The starting design was a 117-residue nanobody (VHH) directed against TsaB, a bacterial protein involved in making the tRNA modification threonylcarbamoyladenosine. All structures and binding effects described here were computed, not measured.

Target sequence: MFLFINTARKNKIEVALFDINKNNKIKILNKMTSRAKSDKLLIIIDKLLQKEKASLGKLKRIFVVNGPGPFTAVRMAIATANTLAYGLNIPVRGVKFEKNKNIENLIKFYCQPLKDMKIKKYVKPREDFDFYSKFK

Starting nanobody sequence: QVQLVESGGGLVQAGGSLRLSCAASGITFDDTAMAWYRQDPGKQRALVARIAVNDITNYDDSVKGRFTISRDNAKNTVHLQMNSLKPEDTAVYYCNALDLLRMQYYWGQGTQVTVSS

Co-folded model of the target and the binder:
Amino acid sequence: MFLFINTARKNKIEVALFDINKNNKIKILNKMTSRAKSDKLLIIIDKLLQKEKASLGKLKRIFVVNGPGPFTAVRMAIATANTLAYGLNIPVRGVKFEKNKNIENLIKFYCQPLKDMKIKKYVKPREDFDFYSKFK
Amino acid sequence: QVQLVESGGGLVQAGGSLRLSCAASGITFDDTAMAWYRQDPGKQRALVARIAVNDITNYDDSVKGRFTISRDNAKNTVHLQMNSLKPEDTAVYYCNALDLLRMQYYWGQGTQVTVSS
Repeated sequence: MFLFINTARKNKIEVALFDINKNNKIKILNKMTSRAKSDKLLIIIDKLLQKEKASLGKLKRIFVVNGPGPFTAVRMAIATANTLAYGLNIPVRGVKFEKNKNIENLIKFYCQPLKDMKIKKYVKPREDFDFYSKFK
Repeated sequence: QVQLVESGGGLVQAGGSLRLSCAASGITFDDTAMAWYRQDPGKQRALVARIAVNDITNYDDSVKGRFTISRDNAKNTVHLQMNSLKPEDTAVYYCNALDLLRMQYYWGQGTQVTVSS
């Protein structure tokens, strides 16, 4: 079971639990979108896990959108993802945000394990991050 | 209120063994990563061993094969079995908890380990 985290969409928290079946097809198990501020991210993740009747220990990888997007919201999501990955001893990976893709397409296009075989211990903000465009 | 209480420290001769214990209260162990840190005089705390929520362990290279971290979630305890002790293992050892649902670190008060030659 994998966790997807996106706070790069303005004024939204988007989180999902998904699996990859034996045919390498992504299956969305549960998802949540909230208008809450980024400081509520952990509460929303906990609610998502409760809806799926799952514990943190069921997670095998974390995907976090590391930009472009609002500076504070993206950094809070990255810090949350990195801390979870550290405490769970699981890989974490950065995902590019594209505002014209919904949560399902972001996962489908960017969270394929076969596209990135590297195991990473933490995620950094993207270097092509447009600082001036992320405010509000 | 979260409390971590270490025990099992003391004085031991080189080549000996100690078992450190940490009793935790006020946390849910199922969502908590546990670790042991040590502090040498005038230095920052350094990781010795950790046990993740999924029970995967990691060790500092200097203690691999000599130290074993374990935990009992039913008793809310974590242990550090310290074998083949060396004088350089002399330090204050701290229990550490990372509560993932709160994103909070907690520390014990520490227990002294002294290894004489």

Residues are numbered sequentially along each chain, not by an antibody scheme. In the starting model, the nanobody's three complementarity-determining regions (CDRs) covered a mostly helical, largely nonpolar patch. In CDR3, Leu98 rested on target Thr83 and Tyr86, Leu100 on target Leu56, Thr83, Leu84, Gly87 and Leu88, Leu101 on target Asp46 and Leu56, and Met103 on target Leu42, Thr80, Thr83 and Leu84. In CDR2, Arg50, Val53 and Asn54 hydrogen-bonded to the target backbone at Tyr86, Gly87 and Leu88, respectively, while Ala52 and Ile56 met target Leu88 and Asn89. In CDR1, Asp31 touched target Leu56 and Ala33 touched target Gly87.

Each variant was built on, and compared with, the best design up to that point, termed the baseline. All mutations were in the binder.

## Variant 1

With Arg50Thr/Val53Phe/Leu100Val, the nanobody ended up with far worse predicted binding. It could not be placed reliably on the target. Binder Arg50 had hydrogen-bonded to target Asn89 and the Tyr86 backbone, which threonine is probably too short to reach. Valine would also fill less of the nonpolar site held by binder Leu100, and phenylalanine added bulk near target Leu88. These effects could not be separated.

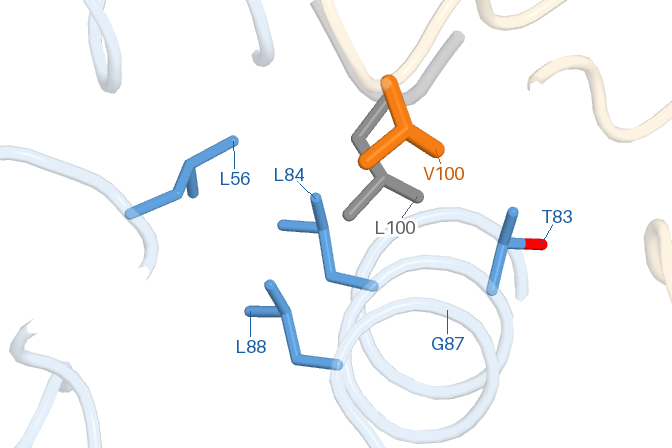
Leu100Val, with the old side chain in gray, the new one in orange, and target Leu56, Thr83, Leu84, Gly87 and Leu88 in blue. In every panel, a dashed line is a polar contact in that particular model; some don't hold up in repeat predictions, and the text doesn't count them.

## Variant 2

Judged against the baseline, Val53Thr/Asn58Ser/Leu98Arg conferred greatly diminished predicted binding. No dependable model of the complex emerged. Binder Val53 had lain against target Leu88, and binder Leu98 against target Thr83 and Tyr86, so adding a hydroxyl and a charge plausibly spoiled nonpolar packing. Binder Asn58 had only grazed target Asn89.

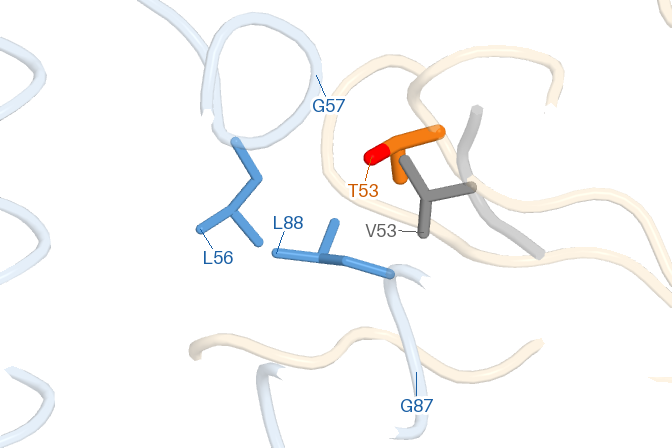
Val53Thr beside target Leu56, Gly57, Gly87 and Leu88.

## Variant 3

The Asp31Tyr/Ala33Trp/Met103Ile mutant looked like a large step backward in the predictions. Its position on the target was uncertain. Tryptophan may not have fitted where binder Ala33 approached target Gly87, and β-branched isoleucine may have followed the helical surface less well than flexible methionine. The negative charge of binder Asp31 was also lost.

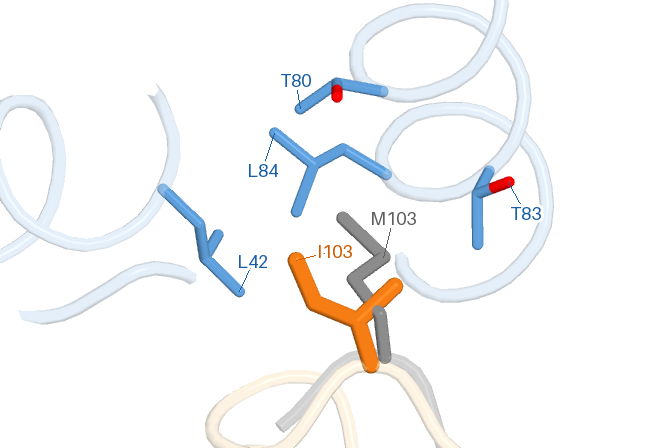
Met103Ile, overlaid on the baseline pose, with target Leu42, Thr80, Thr83 and Leu84.

## Variant 4

For Val53Trp/Leu98Ile/Leu101Phe, the result was a sharp deterioration in predicted binding. The new contacts could not be assigned with confidence. All the replacements were hydrophobic, suggesting a problem of shape. Tryptophan, for example, could have disturbed the main-chain hydrogen bond between binder residue 53 and target Gly87.

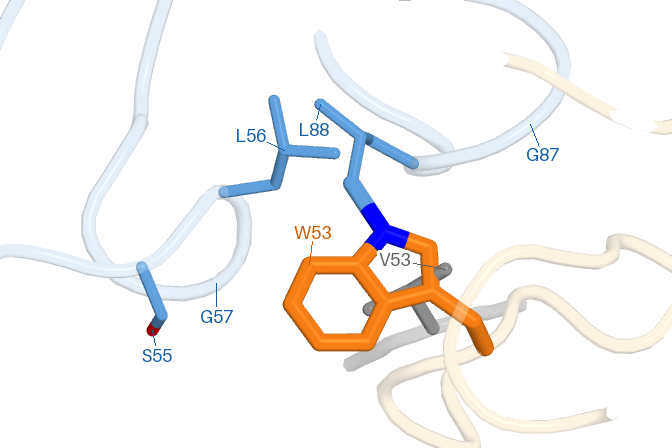
Val53Trp with target Ser55, Leu56, Gly57, Gly87 and Leu88.

## Variant 5

The sequence containing Asn54Gln/Leu101Arg/Met103Leu was predicted to bind more tightly and became the baseline. Binder Leu103 retained methionine's contacts with target Leu42, Thr80, Thr83 and Leu84. Binder Gln54 lay against target Gly57, giving up the hydrogen bond to the Leu88 backbone. Binder Arg101 only brushed target Leu42, whereas leucine had covered target Asp46 and Leu56, and binder Leu100 lost touch with target Thr83.

These contacts did not readily explain the gain. Leucine may have filled the methionine site with less flexibility to lose on binding, but no mutation was tested alone.

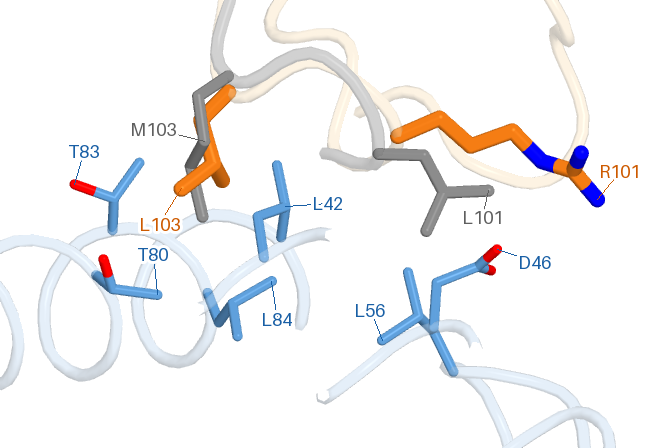
Met103Leu and Leu101Arg with target Leu42, Asp46, Leu56, Thr80, Thr83 and Leu84.

## Variant 6

Introduced into this binder, Ala33Gln was an improvement for predicted binding and was carried forward. Alanine had reached only target Gly87, whereas glutamine also lay against target Tyr86. The longer side chain probably helped by covering more of the helix, apparently outweighing the loss of contact between binder Gln54 and target Gly57.

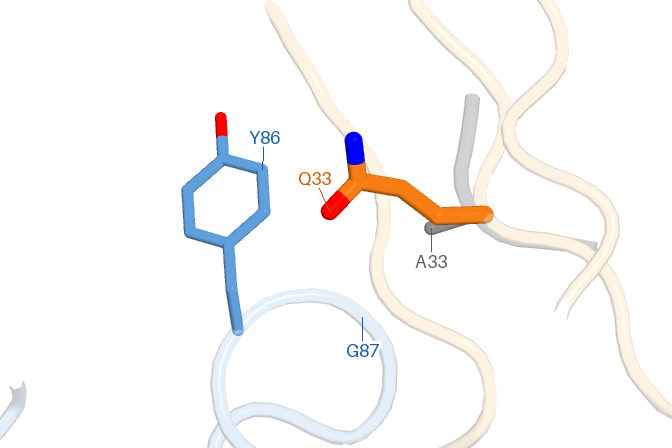
Ala33Gln beside target Tyr86 and Gly87.

## Variant 7

With Asp31Asn/Leu98Gln/Tyr105Phe, predicted binding ended up far worse. No reliable bound arrangement was found. As in variant 2, a polar residue replaced binder Leu98, possibly weakening its packing on the target helix. However, asparagine also neutralized binder Asp31 beside target Leu56. Binder Tyr105 had made only glancing contact with target Tyr86, making it a less likely cause.

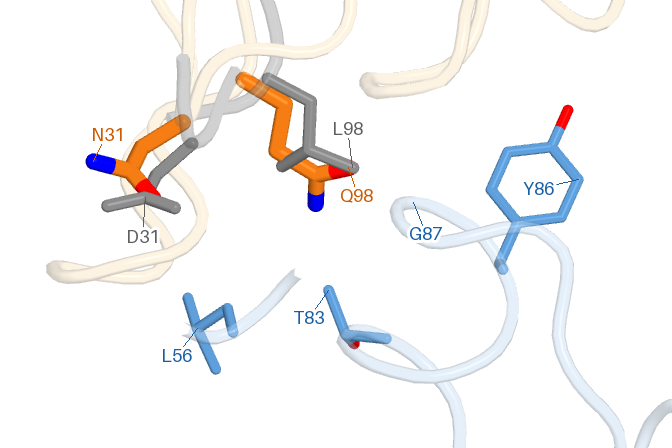
Leu98Gln and Asp31Asn with target Leu56, Thr83, Tyr86 and Gly87.

## Variant 8

Relative to the baseline, Asn58Ser conferred essentially no change in predicted binding and was not retained. Asparagine had skimmed target Asn89, and serine made no persistent contact. The position thus appeared peripheral, suggesting that the loss in variant 2 arose from its other mutations.

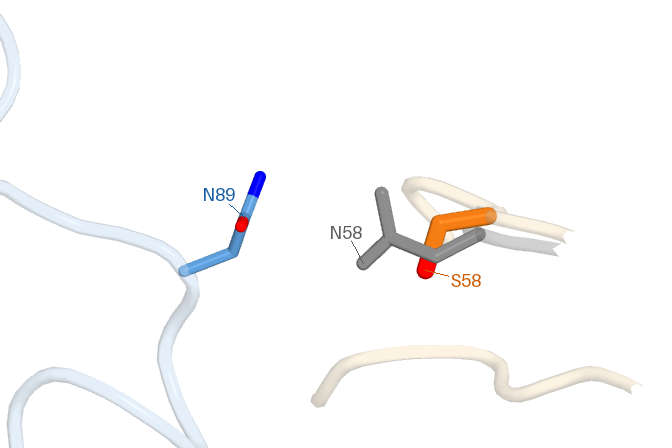
Asn58Ser near target Asn89.

## Variant 9

The Arg50His/Leu100Arg/Arg102Glu mutant appeared to be a major step backward in computed binding. Its placement was unresolved. Binder Leu100 had nestled against target Leu84, Gly87 and Leu88, where burying a charged arginine would probably be costly. Histidine was unlikely to reproduce the hydrogen bonds of binder Arg50, and the charge reversal affected a residue that had scarcely reached target Leu42.

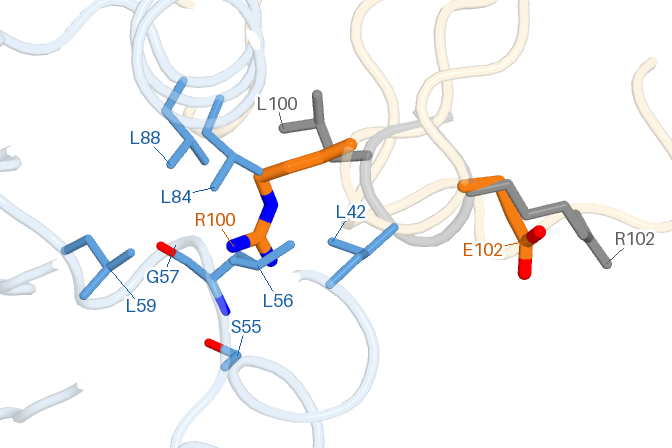
Leu100Arg and Arg102Glu, overlaid on the baseline pose, with target residues including Leu42, Leu56, Leu84 and Leu88.

## Variant 10

For Asp31Glu, predicted binding held roughly steady, and the baseline was kept. Aspartate had rested on target Leu56, which glutamate touched only lightly. With the negative charge preserved, close packing at this position seemed dispensable.

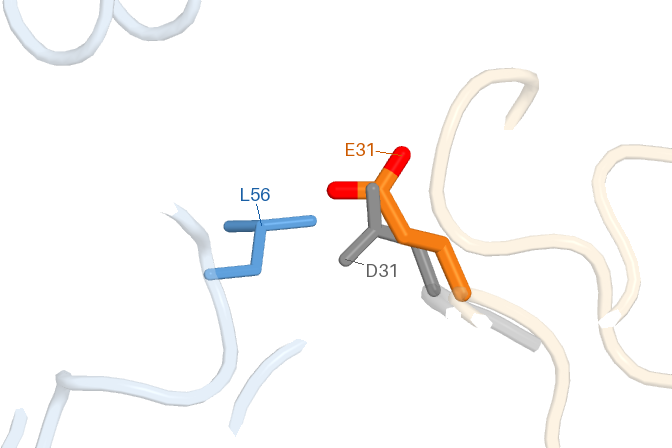
Asp31Glu beside target Leu56.

## Variant 11

The sequence containing Thr32Ser/Asp55Gly/Ile56Gln bound more tightly in the predictions and became the baseline. Binder Gln56 lay against target Asn89, as isoleucine had, and binder Gln54 regained contact with target Gly57. Binder residues 32 and 55 made no lasting target contact before or after. An amide may suit the polar target Asn89 better, and glycine may have let CDR2 settle differently, but neither contribution was isolated.

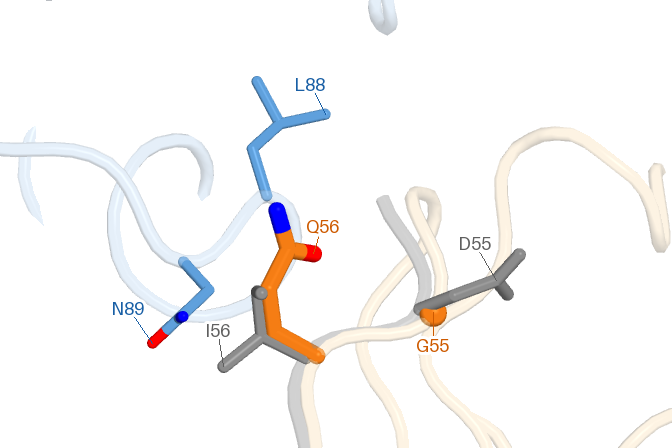
Ile56Gln and Asp55Gly with target Leu88 and Asn89.

## Variant 12

Introduced into this baseline, Gln33Ala/Gln54Asn/Leu103Ala was a severe setback for predicted binding. Binder Ala103 only grazed target Leu42 and Thr83 and no longer reached Thr80 or Leu84. Binder Ala33 lost target Tyr86, and binder residue 54 exchanged its packing and backbone hydrogen bond at target Gly57 for the original bond to target Leu88. Binder Leu100 regained target Thr83.

Vacating the leucine's site was probably costly, although reversing the favorable Ala33Gln mutation likely contributed too.

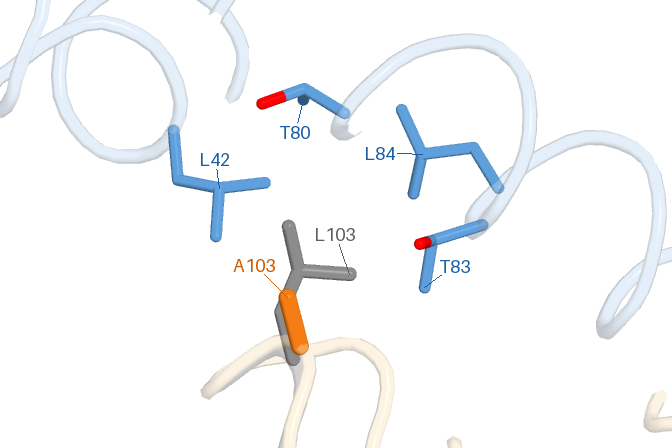
Leu103Ala with target Leu42, Thr80, Thr83 and Leu84.

## Variant 13

With Gln56Val/Asn58His/Tyr105His, the nanobody was predicted to bind about as well as before, and the baseline stood. Binder Val56 maintained contact with target Asn89, while the histidines lost only marginal contacts with target Asn89 and Tyr86. This argued against a strict need for an amide at binder position 56.

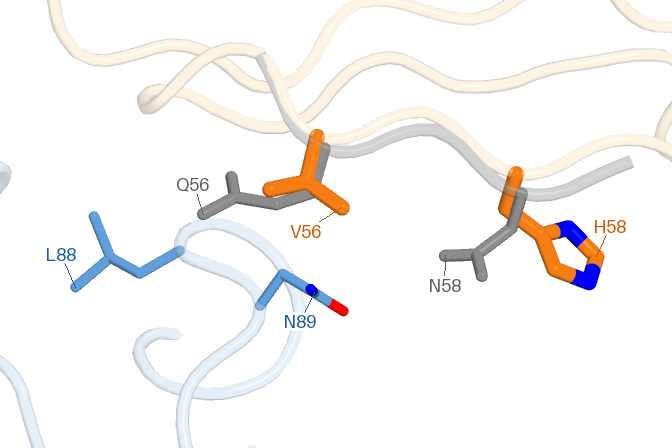
Gln56Val and Asn58His with target Leu88 and Asn89.

## Variant 14

Judged against the baseline, Asp31Thr/Leu100Tyr/Arg101Lys conferred much weaker predicted binding. The complex could not be modelled with confidence. In the baseline, binder Arg101 by now formed a salt bridge with target Asp46 and lay along target Leu56, and lysine kept the charge but perhaps not the geometry. Tyrosine may have been too large for the site at target Leu84, Gly87 and Leu88, and threonine removed the charge of binder Asp31.

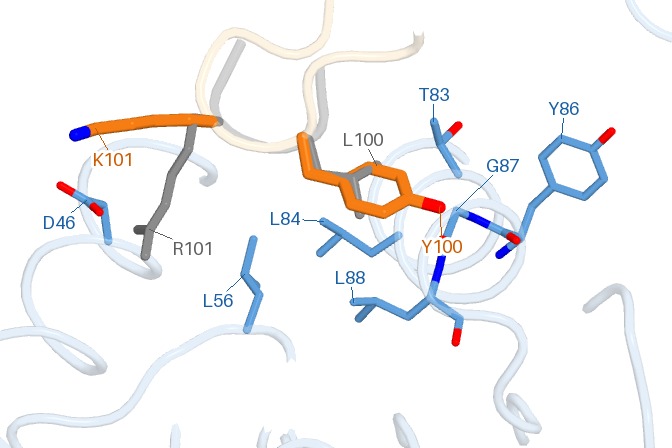
Leu100Tyr and Arg101Lys, overlaid on the baseline pose, with target residues including Asp46, Leu56, Leu84 and Leu88.

## Variant 15

The Asp31Tyr/Val53Asp/Tyr105Arg mutant looked like a substantial step backward in modelled binding. No trustworthy pose was obtained. Aspartate put a charge where binder Val53 had met target Leu88, a probable desolvation cost. Tyrosine in place of binder Asp31, or arginine near target Tyr86, may have added to the loss.

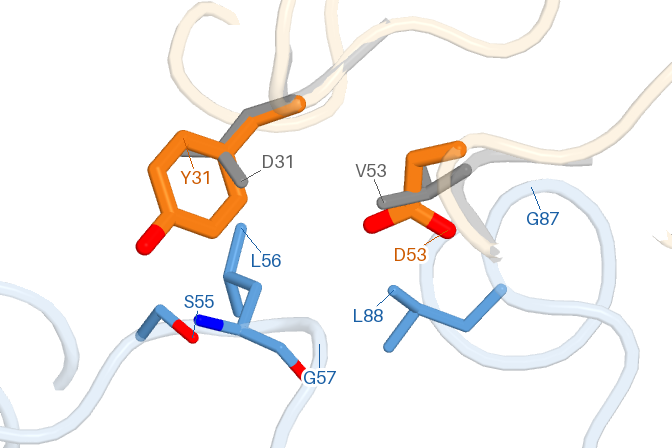
Asp31Tyr and Val53Asp, overlaid on the baseline pose, with target Ser55, Leu56, Gly57, Gly87 and Leu88.

## Variant 16

For Asp31Arg, predicted binding deteriorated greatly. Arginine kept only a faint version of aspartate's contact with target Leu56. Glutamate had loosened the same contact without penalty, so packing did not explain the result. A preference for negative charge would fit every substitution tried at binder position 31, although no charged partner was identified and arginine's bulk may also have mattered.

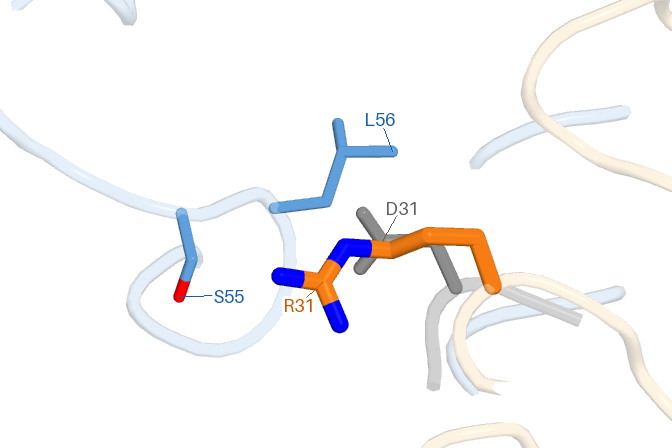
Asp31Arg beside target Ser55 and Leu56.

## Final design and interface preferences

The best design was variant 11, whose predicted binding was far better than that of the starting nanobody. It carried Thr32Ser/Ala33Gln/Asn54Gln/Asp55Gly/Ile56Gln/Leu101Arg/Met103Leu, and its interface was modelled with moderate confidence.

Final nanobody sequence: QVQLVESGGGLVQAGGSLRLSCAASGITFDDSQMAWYRQDPGKQRALVARIAVQGQTNYDDSVKGRFTISRDNAKNTVHLQMNSLKPEDTAVYYCNALDLRRLQYYWGQGTQVTVSS

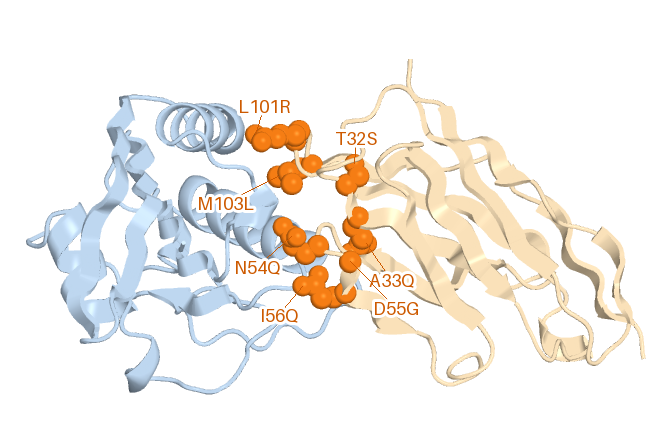
The final complex, with the target in pale blue, the binder in pale orange and side chains that differ from the start as orange spheres.

The predictions favored medium-sized aliphatic side chains in CDR3: Leu98 on target Thr83, Leu100 on target Leu84, Gly87 and Leu88, and Leu103 on target Leu42, Thr80, Thr83 and Leu84. Beside them, binder Arg101 paired with target Asp46. In CDR2, the favored design used Arg50 to hydrogen-bond with target Tyr86 and Asn89, a small nonpolar Val53 to cover target Leu88 while its backbone bonded to target Gly87, and Gln54 to reach the backbone of target Gly57. Single mutations gave the most direct evidence in CDR1, favoring glutamine over alanine at position 33 and an acidic residue over arginine at 31. Binder positions 56, 58 and 105 tolerated some variation.

The predictions disfavored arginine at binder position 31. Less certainly, because the mutations came in combination, they also disfavored polar or charged residues at 53, 98 and 100, large aromatics at 33, 53 and 100, and shorter side chains in place of Arg50, Leu100 or Leu103.